The target is the bacterial ribosomal silencing factor RsfS: MTQIHDPVRLTPQELARLAAETAADAMATDIQVLDLTRFTPFFDLFVVCTADNTRQLRALVTHLSEALDEAGATQLRVEGEPETGWVILDYGSVVIHLFTPDQRSYYRLEEHWASAPRVLVIQ

The starting binder is an antibody Fv with a heavy chain (HC) and a light chain (LC): VH: QVQLVQSGAEVKKPGSSVKVSCKASGYTFSLYAISWVRQAPGQGLEWIGGILILLDRINYNAKFQGRVTITVDKSTTTAYMELSSLRSEDTAVYFCARMDDLFSNRGMDVWGQGTTVTVSS VL: DIQMTQSPSSLSASVGDRVTITCKASQSVYEELAWYQQKPGKAPKFLIYAADKRASGVPDRFSGSGSGTDFTLTISSLQPEDFATYFCQQLASSPLTFGQGTKLEIK

Computed backbone of the complex, before any changes:
């Protein structure tokens, strides 16, 4: 029986890219990856995505959670409910913000870090 | 109106602990971080630590690591800072402050009135 | 830790004067710098964020500038209520360190 060594865990950058690409494949829009490494010790990256409505938001939460679990990422918590229009998937160094359009416009999360580099953008 | 109201002054002996409360009102408590800052008599401001309440993430200034505990009670919208193994140099005014924005590092936009802690034998 | 050094440590000025206080970081903090005003016996008051943006309700005579390591707070026409101690704070890296303060006295 072969012993499998798992020498590689996803880096924060790899995790954020996987999350962004998975969200795009699930038809999420306006996807941004913000580099926060110079702003706080709590996080390395934010991923911000838009789902068209609360039903799509619920599906996106499930799809991202499953895809990232399969890639070996550990989800620390999920905050918020899809019906509110804002859900947070917390992976420690990477935090994923999933919004409906109205809630994204209301909170304007990415404007608060206008100075942070956007290392990936998917329309 | 956004307001932070702190507990009253404390006089403590060396080696004891103090727990300061900070009651928040006028905003959605869980969506903002709370920091703790102290000021010794005639001295400047020193950041002790803070909590990102929504994600229950606490960051301490290493100077205080092991002696300070920051907690919150969401049901009462109250933050707490407990400092143990008190020494005379811990005599200061202790402030809680709200960070300006969600997950933000803009600054501390609302401050409590301060709690004087005096450590003497 | 990022050290924040303010200059001068204290100064005296007259009503109507233009006053400049500087703050230097030991390494780049980008634009992640705030300024506070503290009067005796009171909590600090938020003045400036992101190096150059006034907080809500702050009079136009207060302005901030700078980026990277060198920052300036300017009071364009000093008023009697402006005597206080002023602190800068960097928010780019934990711990969120303050400058040692600049005490402004009005003659």
């Amino acid at each position: 029986m072969t012993q499998i060594h798992d020498p590689v865990r996803l880096t924060p950058q790899e995790l954020a890219r996987l999350a962004a690409e998975t969200a795009a494949d699930a038809m999420a829009t306006d996807i941004q990856v913000l580099d926060l490494t110079r702003f706080t010790p709590f996080f390395d990256l934010f991923v911000v995505c838009t789902a068209d409505n609360t039903r799509q938001l619920r599906a996106l939460v499930t799809h991202l959670s499953e895809a990232l679990d399969e890639a070996g990422a550990t989800q620390l918590r999920v905050e918020g409910e899809p019906e509110t229009g804002w859900v947070i998937l917390d992976y420690g160094s990477v935090v994923i913000h999933l919004f409906t359009p109205d809630q994204r416009s209301y909170y304007r999360l990415e404007e608060h870090w206008a100075s942070a580099p956007r290392v990936l953008v998917i329309q | 109106q956004v307001q932070l109201v702190q507990s009253g002054a404390e006089v403590k002996k060396p080696g004891s602990s103090v727990k300061v409360s900070c009651k928040a009102s006028g905003y959605t408590f869980s969506l903002y971080a709370i920091s703790w800052v102290r000021q010794a008599p005639g001295q400047g401001l020193e950041w002790i630590g803070g909590i990102l309440i929504l994600l229950d993430r606490i960051n301490y200034n290493a100077k205080f690591q092991g002696r300070v505990t920051i907690t919150v009670d969401k049901s009462t919208t109250t933050a707490y800072m407990e400092l143990s193994s008190l020494r005379s140099e811990d005599t200061a005014v202790y402030f809680c402050a709200r960070m300006d924005d969600l997950f933000s590092n803009r600054g501390m936009d609302v401050w409590g009135q301060g709690t004087t802690v005096t450590v003497s034998s | 830790d990022i050290q924040m050094t303010q200059s001068p440590s204290s100064l005296s000025a007259s009503v109507g004067d233009r006053v400049t206080i500087t703050c230097k970081a030991s390494q780049s903090v980008y634009e992640e710098l705030a300024w506070y005003q503290q009067k005796p016996g009171k909590a600090p008051k938020f003045l400036i964020y992101a190096a150059d943006k006034r907080a809500s309700g702050v009079p136009d005579r207060f302005s901030g500038s700078g980026s990277g390591t060198d920052f300036t707070l300017t009071i364009s026409s000093l008023q009697p209520e402006d005597f206080a101690t002023y602190f800068c704070q960097q928010l780019a890296s934990s711990p969120l360190t303050f400058g040692q303060g600049t005490k402004l006295e009005i003659k």

Numbering is sequential along each chain, and residues without HC or LC belong to the target. The site includes a loop from Arg38 to Phe43, strands carrying Arg77, Trp86 and Asp90, and helical residues including Leu109, His112 and Trp113. CDR-H2 lies against the loop and strands, CDR-H3 spans all three regions, and the LC meets the loop. All structures and binding outcomes here are computer predictions, not measurements.

Would you keep or drop the variant with HC isoleucine 58 to threonine and HC asparagine 105 to proline? Drop it; predicted binding suffers. HC Asn105 hydrogen-bonds to the Phe39 backbone, whereas proline has no donor and only grazes Thr40. HC position 58 also loses a faint contact with Phe42, so either mutation could be responsible.

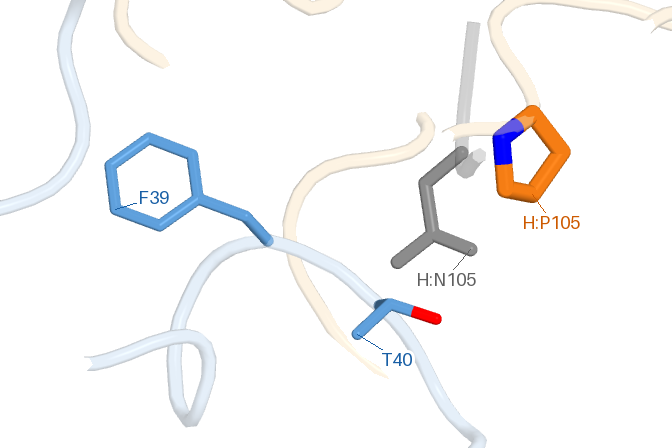
HC asparagine 105 to proline beside Phe39 and Thr40, with the old side chain gray, the new one orange and target residues blue. In every panel, a dashed line is a polar contact in that particular model; a bond that most other predictions lack is treated as absent in the text.

Give me a call on HC arginine 57 to glutamate: keep, cut, or indifferent? Cut; modelled binding worsens sharply. HC Arg57 forms a salt bridge with Asp90, hydrogen-bonds to the Phe42 and Gly92 backbones, and rests against Phe43. The variant has no reliable pose, but glutamate cannot donate those bonds and probably repels Asp90.

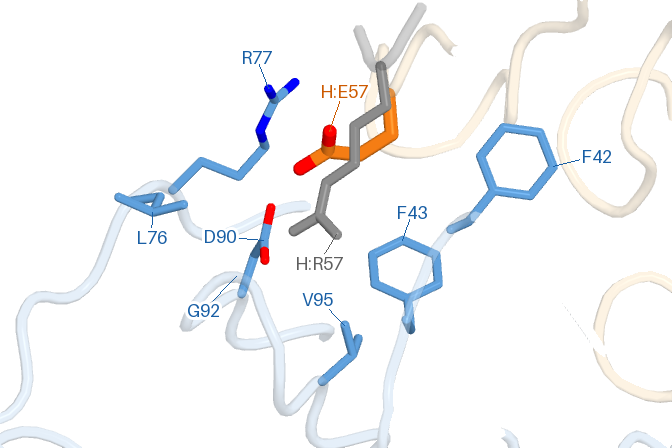
HC arginine 57 to glutamate, near Phe42, Asp90 and Gly92.

Would HC arginine 57 to glycine hurt how this binder sticks to the target? Yes, it's predicted to hurt badly. The binder again cannot be placed with confidence. Glycine brings no negative charge, which suggests that losing arginine's contacts is damaging even without repulsion.

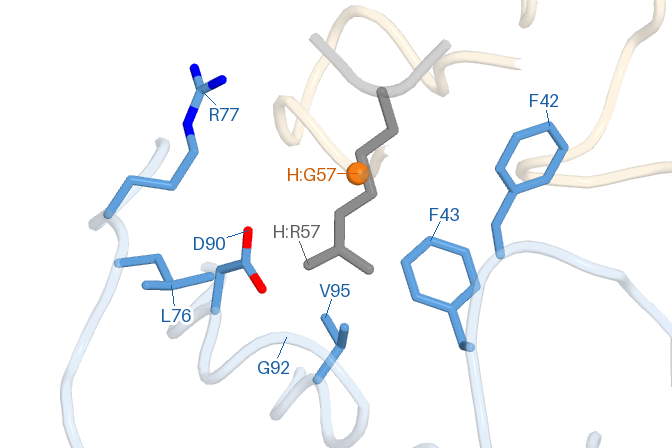
HC arginine 57 to glycine, near Phe43, Asp90 and Gly92.

Does HC arginine 57 to leucine, together with LC glutamate 32 to leucine, help or hurt? It hurts predicted binding severely. No dependable structure shows whether leucine preserves LC Glu32's contact with Phe39. Given the previous steps, losing HC Arg57's polar bonds is probably explanation enough.

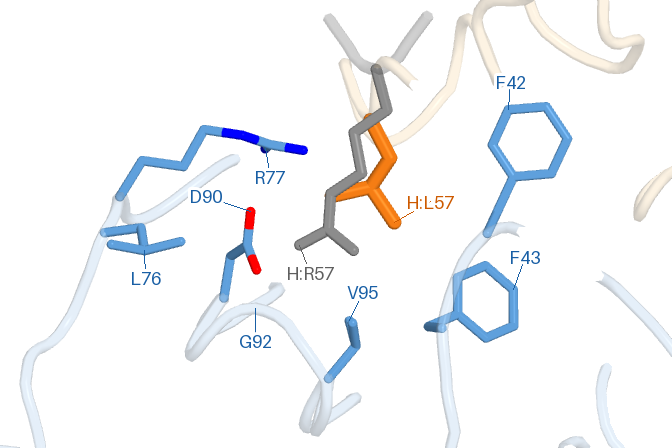
HC arginine 57 to leucine, near Phe42, Phe43 and Asp90.

What's the binding verdict on HC aspartate 101 to phenylalanine? Favorable: much stronger predicted binding, and this becomes the working design. The aspartate hydrogen-bonds to His112, while the new ring lies against Phe43, plausibly covering nonpolar surface that suits a charged group poorly.

The surrounding interface shifts too, which may contribute. HC Phe103 leaves Phe43 and Phe46 and reaches Tyr107, while HC Arg57 stops packing against Phe42. LC Tyr30 gains Phe39, and LC Ala92 forms a backbone-to-backbone hydrogen bond with Thr40.

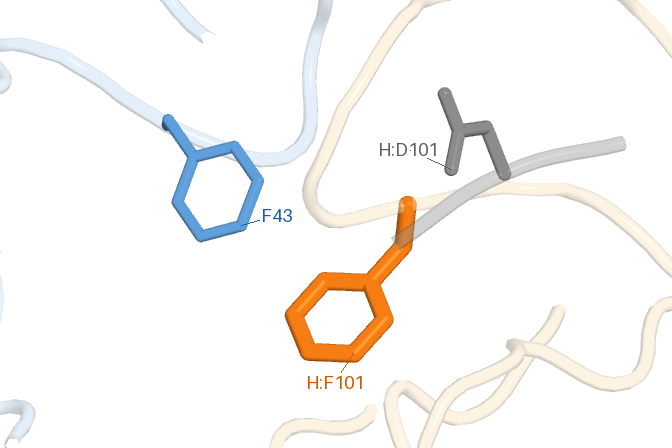
HC aspartate 101 to phenylalanine beside Phe43, with the old binder laid onto the new pose.

Where would you sort HC leucine 52 to tryptophan plus LC alanine 92 to tyrosine: stronger binder, weaker binder, or no change? A far weaker binder, by prediction. HC Trp52 touches Phe42 and Phe43 just as leucine does, while LC Tyr92 trades the Thr40 bond for contact with Arg38. HC Asn59 loses a hydrogen bond to the Pro41 backbone, and LC Tyr30 loses Phe39. Either bulky ring may crowd the target loop.

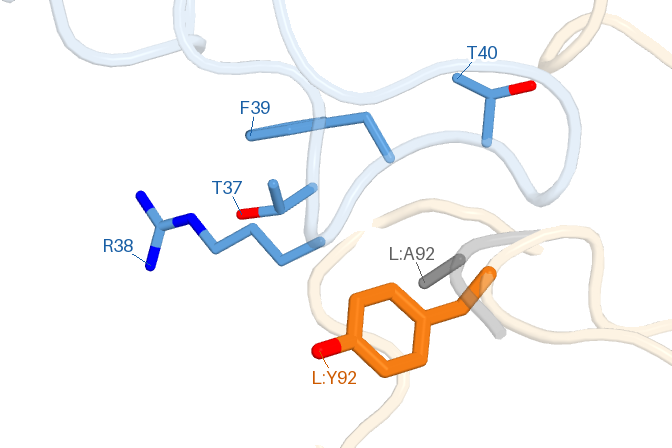
LC alanine 92 to tyrosine, near Arg38, Phe39 and Thr40.

Would you keep the LC alanine 92 to serine variant or drop it? Either way; predicted binding hardly shifts, and alanine stays. A hydrogen bond to the Arg38 backbone replaces the one with Thr40, perhaps an even trade. HC Asn59 loses its Pro41 bond here too, so that loss alone is unlikely to explain the previous step.

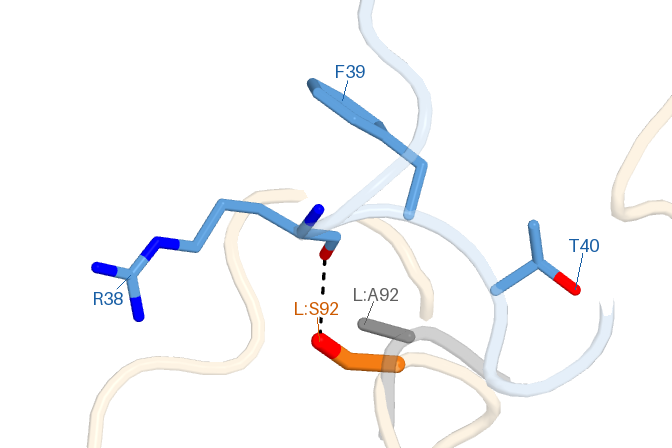
LC alanine 92 to serine, near Arg38, Phe39 and Thr40.

Give me a call on LC leucine 96 to tryptophan: keep, cut, or indifferent? Cut; computed binding worsens. Tryptophan retains Pro41 and adds Phe42, but the hydrogen bonds from HC Asn105 to Phe39 and LC Ala92 to Thr40 disappear, as does LC Tyr30's contact with Arg38. The larger ring may nudge the loop away from those partners.

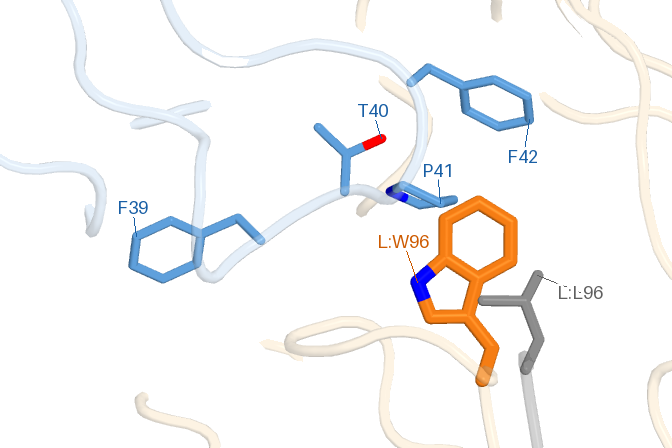
LC leucine 96 to tryptophan, near Pro41 and Phe42.

Would HC leucine 55 to tryptophan, with HC arginine 106 to leucine, hurt how this binder sticks? Yes, it's expected to hurt a great deal. HC Leu55 nestles among Phe43, Arg77, Asp90 and Val95, its backbone bonding to Arg77, while HC Arg106 hydrogen-bonds to His112. Crowding or the loss of the His112 bond could be to blame, but the variant yields no trustworthy pose.

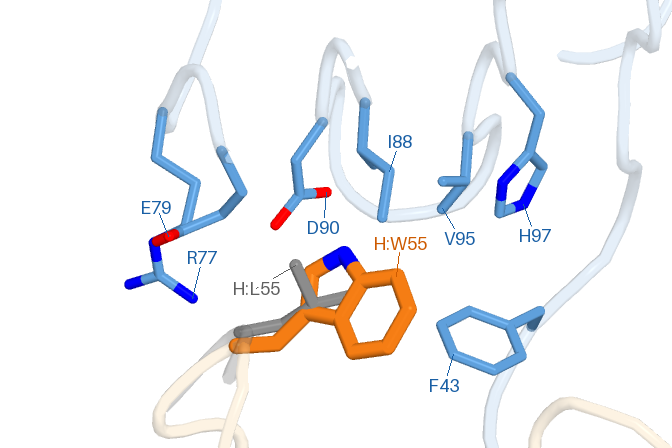
HC leucine 55 to tryptophan, near Phe43, Arg77 and Val95.

Does LC glutamate 32 to aspartate help or hurt? It hurts predicted binding. The charge is unchanged, but the shorter side chain scarcely reaches Phe39, suggesting that this contact matters. Elsewhere, HC Asn105 loses its Phe39 bond, HC Leu55 loses Phe43 and HC Phe103 loses Tyr107. New contacts from HC Phe101 and HC Ser104 apparently do not compensate.

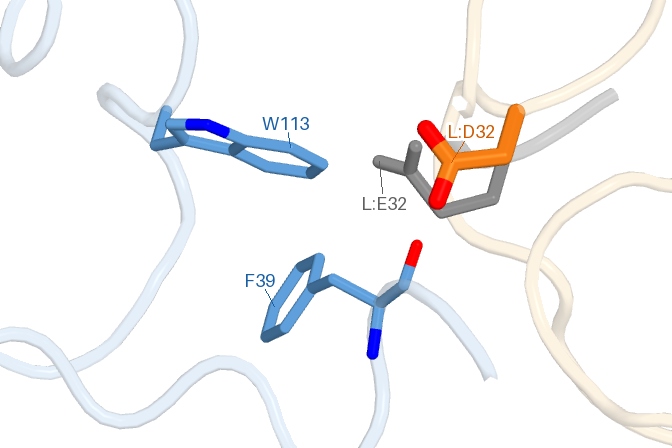
LC glutamate 32 to aspartate, with Phe39 and Trp113.

What's the binding verdict on HC leucine 55 to glutamate? Unfavorable: much weaker binding is predicted. The pose is uncertain, but a negative charge would likely sit poorly beside Asp90 and the nonpolar Phe43 and Val95, even with Arg77 nearby.

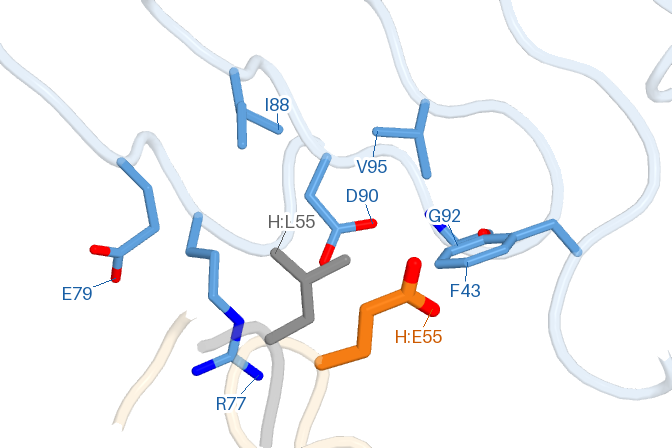
HC leucine 55 to glutamate, near Phe43, Arg77 and Asp90.

Which bin takes HC arginine 57 to valine: stronger binder, weaker binder, or no change? A far weaker predicted binder. No convincing pose emerges. Like glutamate, glycine and leucine, valine cannot supply the Asp90 salt bridge or the side-chain bonds to Phe42 and Gly92, which is the likely common cause.

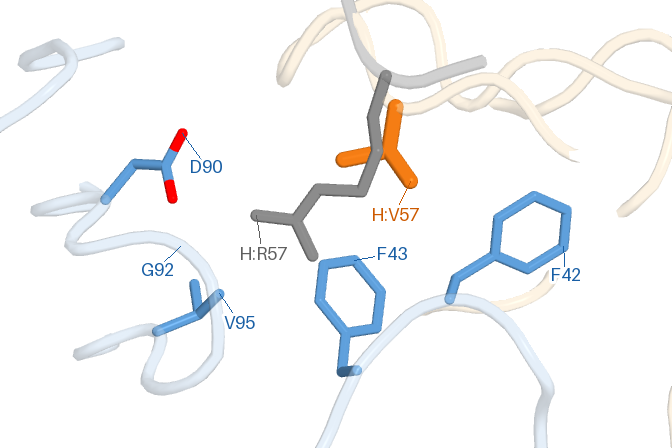
HC arginine 57 to valine, near Phe42, Asp90 and Gly92.

Would you keep the LC serine 94 to glycine variant or drop it? Either way; modelled binding is about the same, and serine stays. Glycine gives up most of the contact with Pro41, so serine's packing there seems to be worth little.

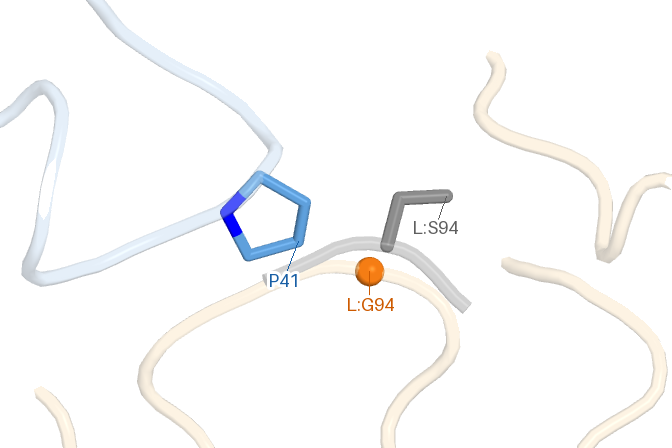
LC serine 94 to glycine, beside Pro41.

Give me a call on LC tyrosine 30 to glutamine plus LC glutamate 32 to valine: keep, cut, or indifferent? Keep; predicted binding improves, and both join the working design. LC Gln30 still touches Arg38 and Phe39, and LC Val32 still touches Phe39, so the contacts don't explain the gain. Valine may suit an aromatic neighbor better than a carboxylate does, but this step cannot divide the credit.

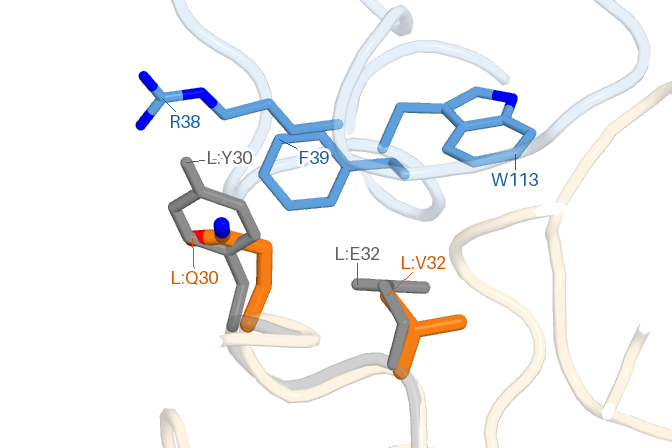
LC tyrosine 30 to glutamine and LC glutamate 32 to valine, with Arg38, Phe39 and Trp113.

Would HC serine 104 to lysine, with LC glutamine 30 to tyrosine, hurt how this binder sticks? Yes, it's predicted to hurt. HC Ser104 rests against His112, which lysine only brushes, while LC Tyr30 keeps glutamine's partners. HC Leu55 and HC Arg57 both lose Phe43, and the HC Phe103 backbone loses a hydrogen bond to Trp113. Either mutation may contribute.

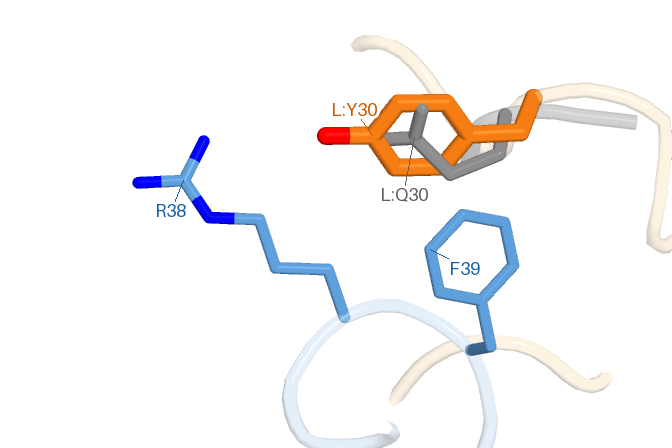
LC glutamine 30 to tyrosine, beside Arg38 and Phe39.

Does LC glutamine 30 to tyrosine alone help or hurt? It hurts computed binding. Both side chains touch Arg38 and Phe39, leaving the reason unclear. The step does isolate a preference for glutamine over tyrosine when LC Val32 is present.

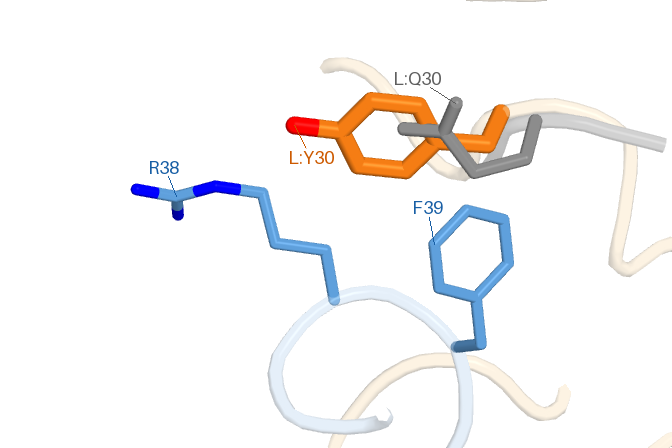
LC glutamine 30 to tyrosine alone, beside Arg38 and Phe39.

What's the binding verdict on LC serine 94 to leucine? Favorable: stronger predicted binding, so the working design takes it. Leucine holds Pro41 and extends to Phe42, probably burying nonpolar surface beyond the reach of serine or glycine. HC Phe101 picks up Phe43, HC Phe103 gains His112, and the backbone bond to Trp113 passes from HC Phe103 to HC Leu102. Meanwhile, HC Leu55 lets go of Val95, and HC Asn59 of Phe42.

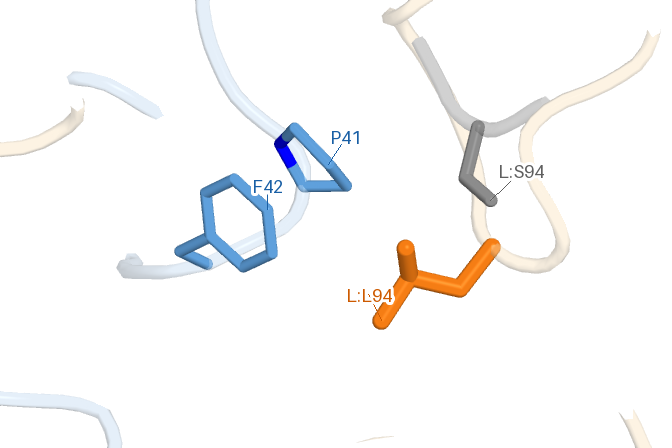
LC serine 94 to leucine, beside Pro41 and Phe42.

The best design overall carries HC Phe101, LC Gln30, LC Val32 and LC Leu94. Its interface is confidently modelled, and it is predicted to bind far better than the start: VH: QVQLVQSGAEVKKPGSSVKVSCKASGYTFSLYAISWVRQAPGQGLEWIGGILILLDRINYNAKFQGRVTITVDKSTTTAYMELSSLRSEDTAVYFCARMDFLFSNRGMDVWGQGTTVTVSS VL: DIQMTQSPSSLSASVGDRVTITCKASQSVQEVLAWYQQKPGKAPKFLIYAADKRASGVPDRFSGSGSGTDFTLTISSLQPEDFATYFCQQLASLPLTFGQGTKLEIK

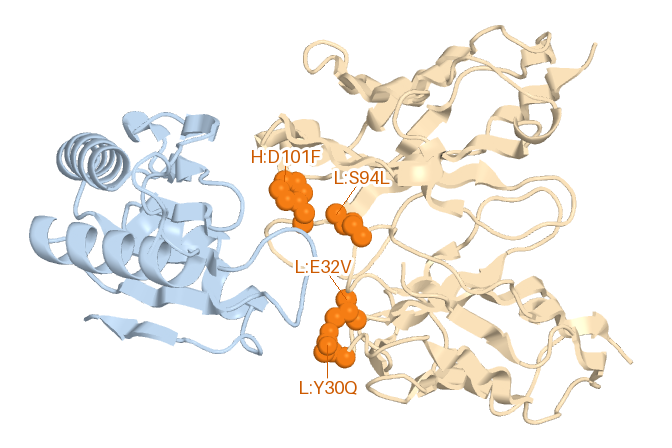
The final complex, with the target pale blue, the binder pale orange and side chains that differ from the start as orange spheres.

Against RsfS, the predictions favor a polar anchor surrounded by nonpolar packing. The anchor is HC Arg57, paired with Asp90 and the Phe42 and Gly92 backbones. Around it, they favor covering Pro41, Phe42 and Phe43 with an aromatic ring at HC 101 and leucines at HC 55 and LC 94. Along Arg38 and Phe39, they favor LC Gln30 alongside LC Val32, and probably a hydrogen-bond donor at HC 105. HC Leu102 and HC Phe103 cover Trp86 and the helical residues, though neither is varied here.

The predictions argue against replacing HC Arg57, putting an acid at HC 55, or shortening LC 32 to aspartate. Large rings at HC 52, HC 55, LC 92 and LC 96 also look risky, although only the last is tested alone. Added bulk appears to pay where it reaches nonpolar surface without disturbing the hydrogen bonds to the target loop.